The target is a phosphoesterase from an Acidobacteriota bacterium, possibly a single domain of the full protein. Its binding site is made almost entirely of loops, and the starting design was a minibinder of 83 residues.

Target sequence: MKMGSRLRRIGFLADTHSSKPDGSDLPQQALDAFAGVDLIVHLGDIGRKGILERLAKLAPVLVPAGDYKGYLPAKDAGDVAPVKVIEGVSGASVGLTFNLSHPDKKITMDESGVQFLAHPLADLMRRRFGREVDVVAFGGTHRQLELEHEGVLFFNPGSPTLPADRRGDDDLGSVAVLDLSADRPRVELVRLSKA

Starting binder sequence: MPEPFNMTEEEFLAGATEPVFKRRKRETREAIEKQLRRTDLSRRKKNIARDYLRKLKGVDDAEDLFVFQMDFKKYLIQDLGVQ

The predicted pose of the binder on its target:
């Protein structure tokens, strides 16, 4: 897909689990972290869709699964076609998935990180995304993560509302900003805190 | 699974007087606390459950409570193995 030919910086969040119709339970600090991005990607487990309306004031919002099953209540669900891959301005490809270990369990996750079972990564990526990709963004664990494996950058933005790795009352969780403007993709995992 | 978690939205909202809301909010809190007493949950899963408790404190009307319960019910089933 070439819709991202001008994408230089992309905001990523996941696992917001919003329960407020107006999206007021998404911290303003998450929106502030996305200042100046060209696109915002919500990887899944959204909750109420009002947070998407707040995010849309900053940049276009993409929900890669296309089916709004992350919306509650279910009557708010949509039927938009899924998007598996986007491309940045310098040609880097980004695979978008929520559950990294599904379907084949060749890539699994635990509290210590991501485990790659012996299998060619290129084959796993082609099965999952229809092609090899330079970056994989994923969610589901509520834990921020960045690692490189076999030349592919993997990252999880964590959760800006229900972080699995919360360290205190002032710790709000995390989002991520992916920079695709240079030759090599770079991600910033942004930890959010109360003022 | 506590009774309010199995109600339809229509059933839940139709009967949601102030005393009923307070009772259902208390039952929701107790359901989360029950999970925190389990010895078979990972630290990650318990931390998420603790954050649900914190989030519940800000739930102040029946409509928000219903949505909270639906989200927590999904977590109970999919991640905590509760039927």
């Amino acid at each position: 897909m070439k819709m991202g030919s001008r994408l230089r910086r992309i905001g990523f969040l996941a696992d917001t689990h919003s329960s407020k119709p107006d999206g007021s339970d998404l911290p303003q600090q998450a929106l502030d972290a996305f200042a100046g991005v060209d696109l915002i990607v919500h990887l899944g487990d959204i909750g109420r869709k009002g947070i998407l309306e707040r995010l849309a004031k900053l940049a276009p919002v993409l929900v890669p699964a296309g089916d709004y099953k992350g919306y509650l209540p279910a009557k708010d669900a949509g039927d938009v076609a899924p998007v598996k891959v986007i491309e940045g301005v310098s040609g880097a490809s980004v695979g978008l998935t929520f559950n990294l270990s599904h379907p084949d369990k060749k890539i699994t996750m635990d509290e210590s990180g991501v485990q790659f079972l012996a299998h060619p990564l290129a084959d796993l990526m082609r099965r999952r995304f229809g092609r090899e990709v330079d970056v994989v963004a994923f969610g589901g664990t509520h834990r921020q993560l960045e690692l490189e494996h076999e030349g592919v950058l993997f990252f999880n933005p964590g959760s800006p509302t229900l972080p699995a790795d919360r360290r205190g009352d002032d710790d709000l969780g995390s989002v991520a900003v992916l920079d695709l403007s240079a030759d090599r993709p770079r991600v910033e995992l942004v930890r959010l805190s109360k003022a | 699974m506590p009774e309010p978690f199995n109600m339809t939205e229509e059933e839940f909202l139709a009967g949601a007087t102030e005393p009923v809301f307070k009772r259902r909010k208390r039952e929701t809190r107790e359901a989360i606390e029950k999970q925190l007493r389990r010895t078979d949950l990972s630290r990650r899963k318990k931390n998420i459950a603790r954050d649900y408790l914190r989030k519940l404190k800000g739930v102040d009307d029946a409509e928000d409570l219903f949505v909270f319960q639906m989200d927590f019910k999904k977590y109970l089933i999919q991640d905590l193995g509760v039927q």

The site includes the target's stretch from Thr16 to Pro21, the loop from Thr161 to Arg166, and surrounding residues such as Asp25, Asp45, Arg48, Leu72, Glu111, His142 and Arg143. It mixes charges of both signs with nonpolar side chains and accessible backbone. The binder faced it mainly with helices 3 and 4.

All structures and binding effects described here were computed, and none was measured. Each mutant was compared with the parent, meaning the best design up to that point, and every edit refers to a binder position.

## Mutant 1: D51F

D51F reduced predicted binding. In helix 3, the binder's Asp51 had rested against the target's Leu162 and Arg166 and formed a salt bridge with the arginine. With phenylalanine there, the complex could not be modelled reliably. A ring might seem a good neighbour for leucine, but it probably brought too much bulk and offered no polar partner for Arg166.

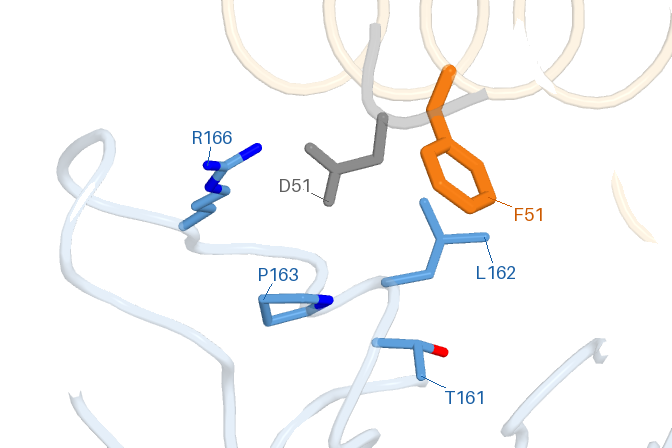
D51F beside the target's Thr161, Leu162, Pro163 and Arg166, with the old side chain in gray, the new one in orange and target residues in blue. Dashes in these pictures mark polar contacts in a single prediction; the text follows the consensus of the predictions, so the two can differ.

## Mutant 2: D71Y

With D71Y, in helix 4, predicted binding was reduced. The binder's Asp71 had hydrogen-bonded to the target's His17 while lying against both His17 and Leu72. The mutant's placement on the target was uncertain. Tyrosine can also hydrogen-bond, but its hydroxyl sits at the end of a large ring, which likely could not reproduce the close approach of aspartate.

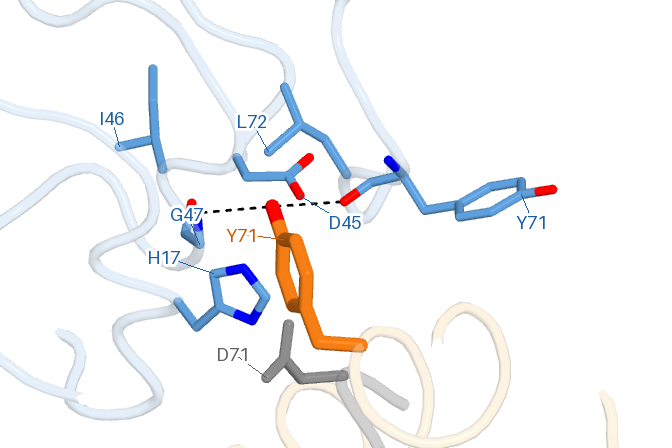
D71Y with the target's His17, Asp45, Gly47 and Leu72.

## Mutant 3: E9D

The edit E9D led to reduced predicted binding. From helix 1, the binder's Glu9 had made a salt bridge with the target's Lys75. Aspartate keeps the charge but is one carbon shorter, so it may have fallen short of the lysine. No dependable complex emerged to check that idea.

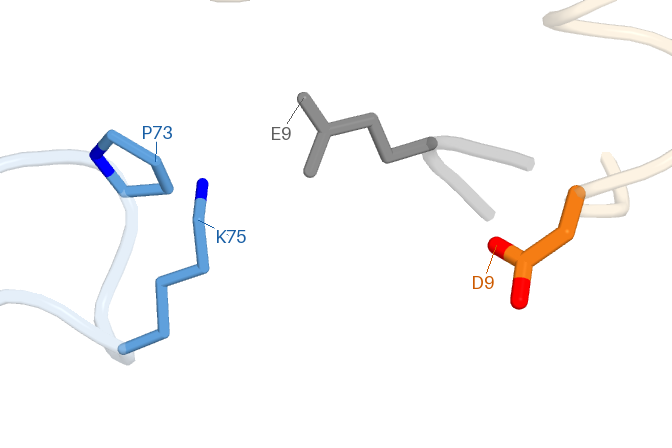
E9D, laid onto the parent's pose, near the target's Pro73 and Lys75.

## Mutant 4: K74D

Predicted binding was reduced by K74D. The binder's Lys74, in helix 4, had paired with the target's Asp45, and the mutant had no well-defined bound position. Reversing the charge presumably turned an attraction into a repulsion between acids.

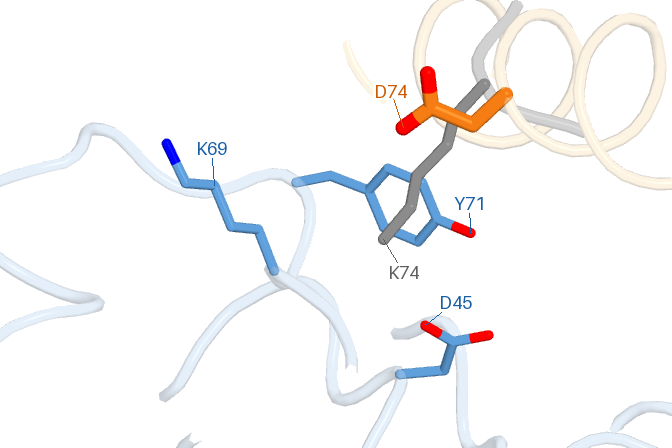
K74D with the target's Asp45, Lys69 and Tyr71.

## Mutant 5: R54W

R54W gave reduced predicted binding. The binder's Arg54, in helix 3, had lain against the target's Arg166, bringing like charges close together. Tryptophan removed that pairing, yet the mutant could not be placed with confidence. Arginines can stack despite their charges, and a flexible polar side chain may have suited this spot better than a rigid double ring.

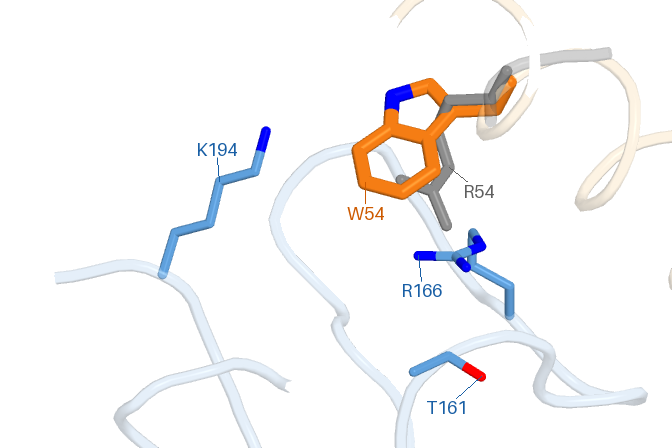
R54W near the target's Thr161, Arg166 and Lys194.

## Mutant 6: Y52V

For Y52V, the result was reduced predicted binding. The binder's Tyr52 had leaned on the target's Leu162 from helix 3, whereas the valine mutant gave no trustworthy complex. Valine is hydrophobic too, but probably too short to cover the leucine, and its branched shape is less favorable in a helix.

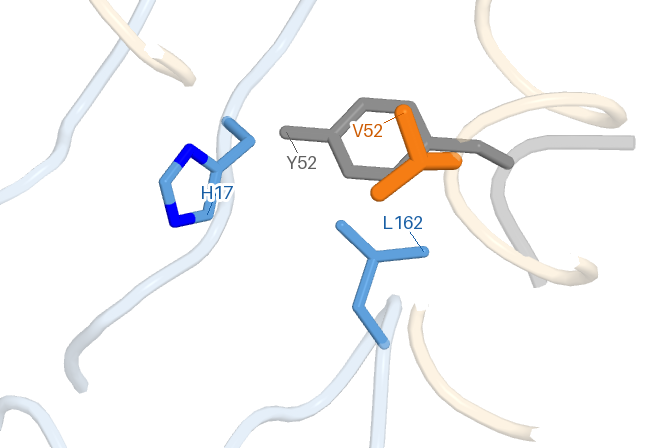
Y52V with the target's His17 and Leu162.

## Mutant 7: E9R/S42D/D71L

Together, E9R/S42D/D71L reduced predicted binding. In the parent, Glu9 had paired with the target's Lys75, the loop residue Ser42 had hydrogen-bonded to the target's Glu111, and Asp71 had hydrogen-bonded to the target's His17. The mutant's binding mode was unresolved. Arginine would face a like charge, as would the new aspartate, and leucine's side chain cannot hydrogen-bond. Any of these could have contributed.

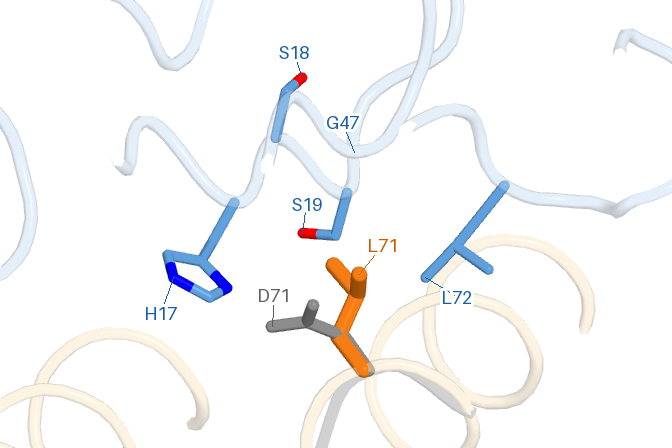
D71L, laid onto the parent's pose, with the target's His17, Ser18, Ser19, Gly47 and Leu72.

## Mutant 8: G58P

When G58P was introduced, predicted binding was reduced. The binder's Gly58, at the end of helix 3, had used its backbone to hydrogen-bond with the target's Lys20. Proline restricts the backbone and lacks an amide hydrogen, so it may have distorted the helix end that presented this contact. The modelled complex was too uncertain to show whether it did.

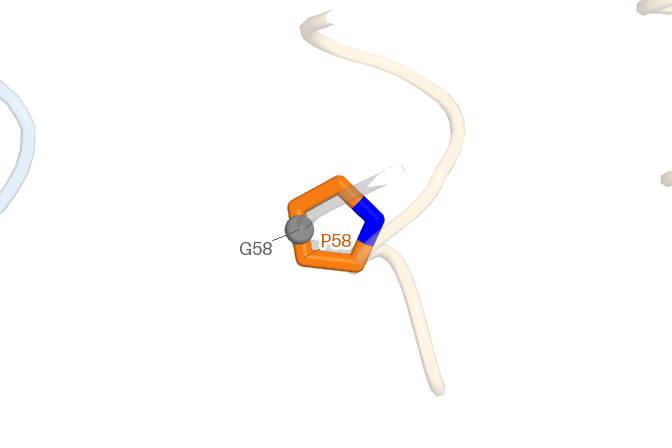
G58P, with no target residue close enough to be drawn.

## Mutant 9: R44L/N47L/D51N

The helix 3 combination R44L/N47L/D51N reduced predicted binding. The binder's Arg44 had touched the target's Ala164, Asn47 had hydrogen-bonded to that alanine's backbone, and Asp51 had formed its salt bridge with the target's Arg166. No reliable arrangement was found for the mutant. Leucine at 47 cannot make the side-chain hydrogen bond and asparagine at 51 has no charge, but the effects of the three edits could not be separated.

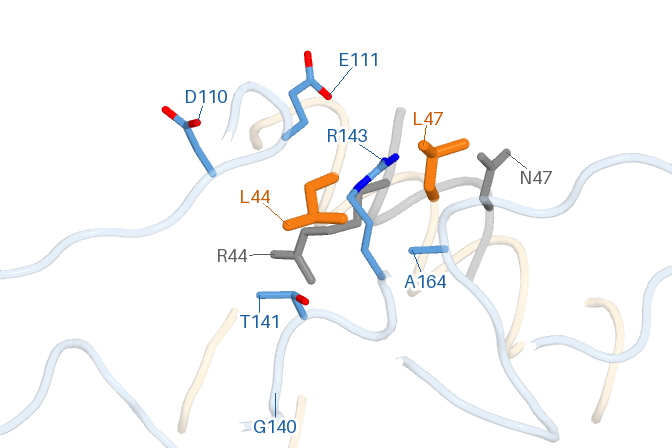
R44L and N47L near the target's Asp110, Glu111, Arg143 and Ala164.

## Mutant 10: D79E

D79E improved predicted binding. Neither aspartate nor glutamate at this helix 4 position made a consistent contact with the target, so the contacts did not explain the gain. Glutamate generally favors helices more than aspartate does, which might have steadied the binder. The edit was carried forward, and this mutant became the parent.

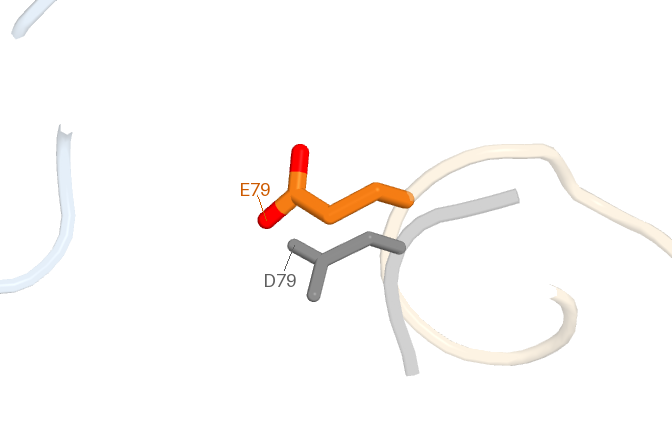
D79E, with no target residue near enough to be shown.

## Mutant 11: R44Q

With R44Q, predicted binding was greatly improved. In the model of the current parent, Arg44 of helix 3 lay against the target's Glu111 and Ala164 and formed a salt bridge with Glu111, but it also came close to the target's positively charged Arg143. Glutamine kept the contact with Glu111 and Ala164 while shedding both charge interactions.

Relief from the repulsion apparently outweighed the lost salt bridge, which suggests that an ion pair should be judged together with the other charges around it. The new parent carried R44Q/D79E.

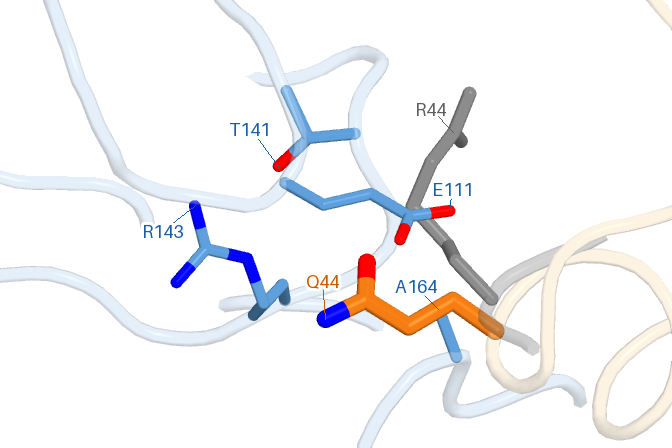
R44Q among the target's Glu111, Thr141, Arg143 and Ala164.

## Mutant 12: D71E

Predicted binding was sharply reduced by D71E. The parent's Asp71 still hydrogen-bonded to the target's His17 and nestled against His17 and Leu72, while the glutamate mutant could not be positioned reliably. The charge was the same, so the extra length was the likely problem. Along with the tyrosine result, this suggested a closely fitted position with little room for more than aspartate.

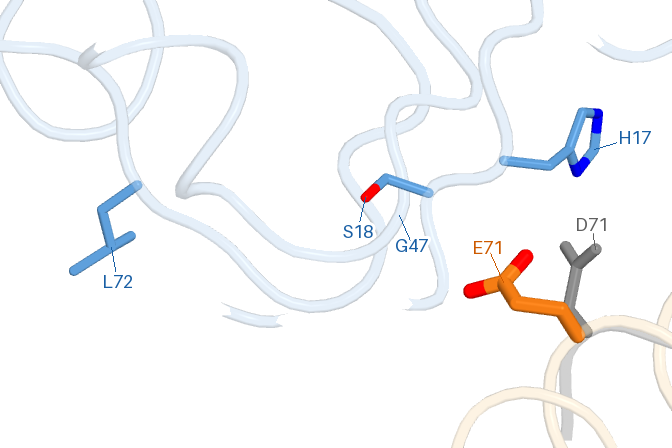
D71E with the target's His17, Ser18, Gly47 and Leu72.

## Mutant 13: K55I

K55I left predicted binding strongly reduced. From helix 3, the parent's Lys55 had hydrogen-bonded to the target's His17 backbone and to Ser19; in the starting design it had also paired with the target's Asp25. The mutant yielded no convincing complex. Isoleucine has no amino group, and it probably left this polar pocket without a hydrogen-bond donor.

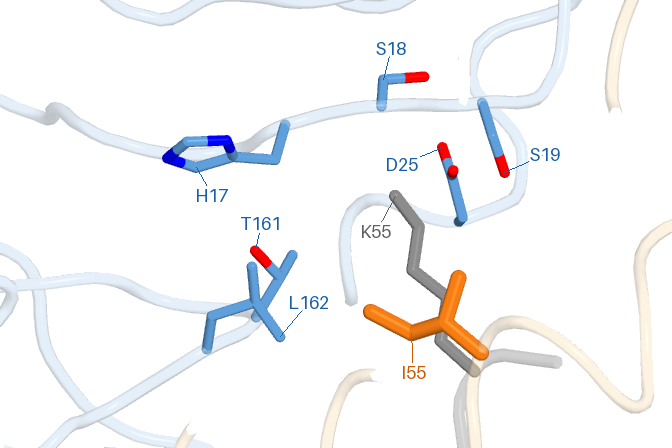
K55I with the target's His17, Ser18, Ser19, Asp25 and Leu162.

## Mutant 14: K55S

For K55S, predicted binding was greatly reduced. The same lysine bonds to the target's His17 and Ser19 were at stake, and the bound geometry was again uncertain. Serine can donate a hydrogen bond, but it is short and uncharged. Both substitutions were consistent with a need for lysine's long reach and positive tip.

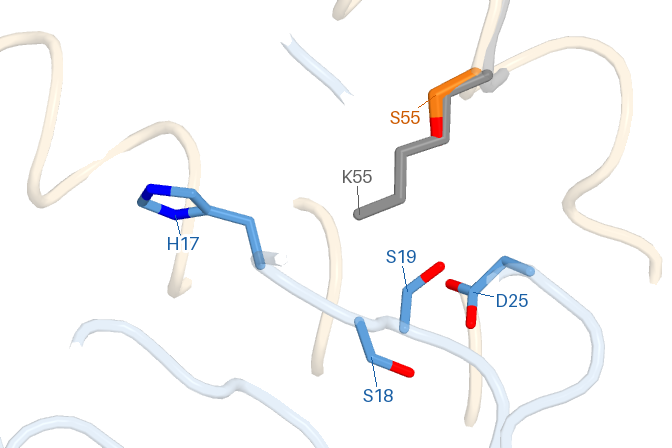
K55S with the target's His17, Ser18, Ser19 and Asp25.

## Mutant 15: F68K

The edit F68K markedly reduced predicted binding. The binder's Phe68, in helix 4, had only grazed the target's Ser19, and the lysine mutant had no dependable placement. So slight a contact did not explain the loss. The ring may have supported the binder's own fold, or the added charge may have been unwelcome near the target's Lys20.

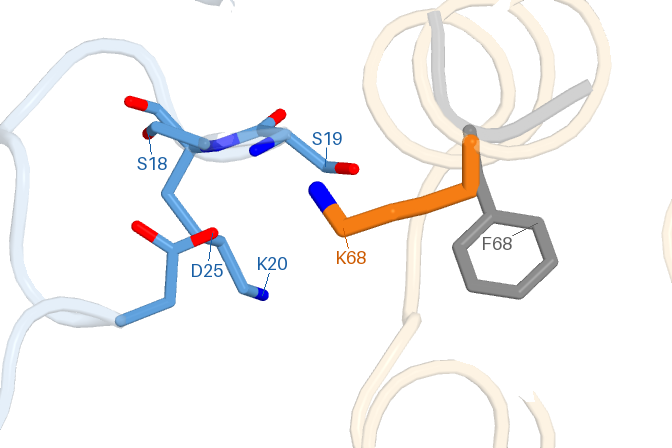
F68K, laid onto the parent's pose, near the target's Ser18, Ser19, Lys20 and Asp25.

## Mutant 16: R43E/D51S/D64S

R43E/D51S/D64S improved predicted binding. Position 43, in helix 3, had no stable target contact before or after. Ser51 stayed against the target's Leu162 and replaced aspartate's salt bridge to Arg166 with a hydrogen bond. In helix 4, Asp64 had formed salt bridges with the target's Lys20 and Arg48, whereas Ser64 only brushed Ser19, Lys20 and Pro21.

Other contacts shifted as well. The binder's Gln44 gained a hydrogen bond to the target's Glu111 backbone, and the backbone of the binder's Arg50 gained one to Arg166. The binder's Arg54 gave up its packing against Arg166 and its salt bridge with the target's Asp169, bonding to the Asp169 backbone instead. The binder's Met70 lost touch with the target's Pro73.

The smaller serine at 51 may have let helix 3 settle against these loops, but no single edit could be credited. All three were carried forward into the new parent.

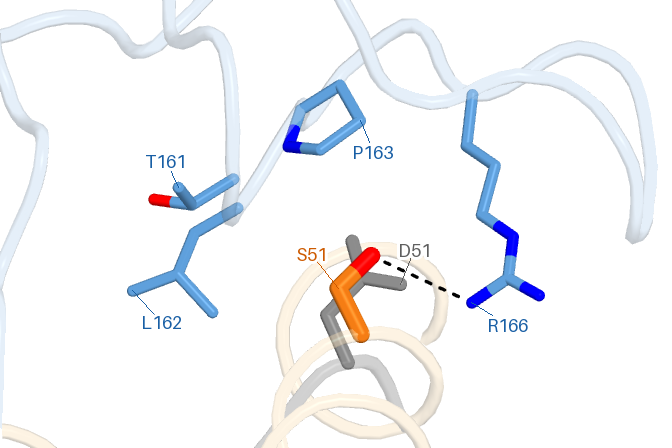
D51S with the target's Thr161, Leu162, Pro163 and Arg166.

## Mutant 17: Y52E

With Y52E, predicted binding was heavily reduced. The parent's Tyr52 had still covered the target's Leu162, and the glutamate mutant could not be modelled in a credible complex. A charged carboxylate is a poor partner for leucine. Since valine had also done worse than tyrosine, the position seemed to need both size and a nonpolar face.

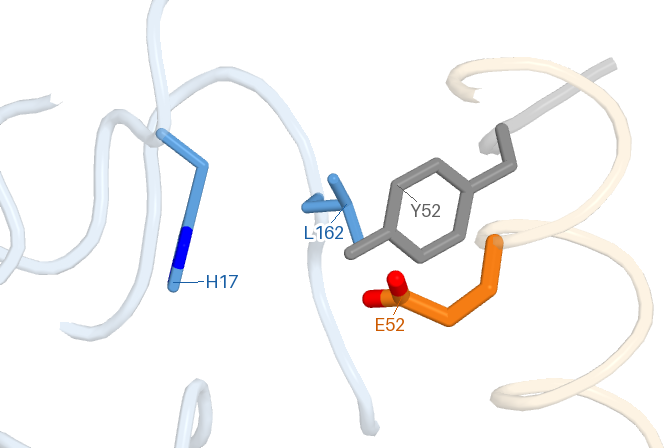
Y52E beside the target's His17 and Leu162.

## The resulting design

The best design was mutant 16, carrying R43E/R44Q/D51S/D64S/D79E. Its predicted binding was greatly improved over the start, and its interface was modelled with confidence.

Final binder sequence: MPEPFNMTEEEFLAGATEPVFKRRKRETREAIEKQLRRTDLSEQKKNIARSYLRKLKGVDDAESLFVFQMDFKKYLIQELGVQ

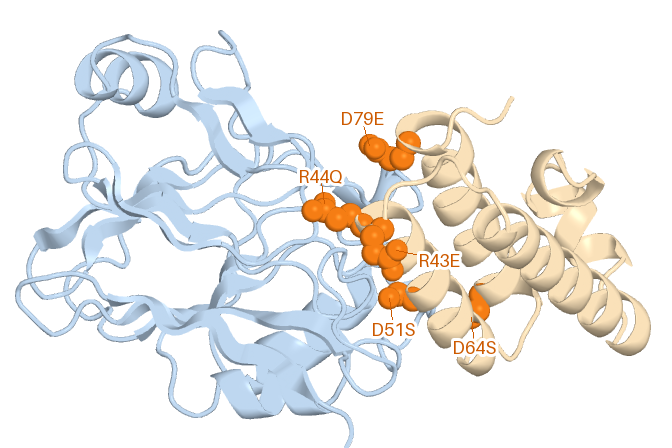
The whole final complex, with the target in pale blue, the binder in pale orange and the side chains that differ from the start as orange spheres.

## What the predictions favor

Around the target's His17, the predictions favored precisely sized polar side chains on the binder: aspartate at 71, and lysine at 55 reaching the His17 backbone and Asp25. Nearby, the binder's Val67 lay against the target's Ser19, Arg48 and Leu72, while its Asp60 and Glu63 paired with Lys20 and Arg48 respectively, though these three positions were never varied.

Along the target's Leu162 to Arg166 loop, the models favored an aromatic residue at binder position 52 and a small polar one, serine or aspartate, at 51. The binder's Asn47 and Arg54 hydrogen-bonded to target backbone in this region, and its Ile48 rested against His142 and Ala164. Between the target's Glu111 and Arg143, neutral glutamine at 44 gave the clearest single gain, with the binder's Ser42 also bonding to Glu111.

The predictions argued against bulky rings at 51 or 54, lengthening the side chain at 71, short or nonpolar residues at 55, valine or an acid at 52, proline at 58, and a positive charge beside the target's Arg143. They also favored keeping the binder's Phe68, Glu9 and Lys74, although none made a substantial target contact in the final model. Overall, shape and well-placed hydrogen bonds appeared to matter more than adding hydrophobic bulk or preserving every salt bridge.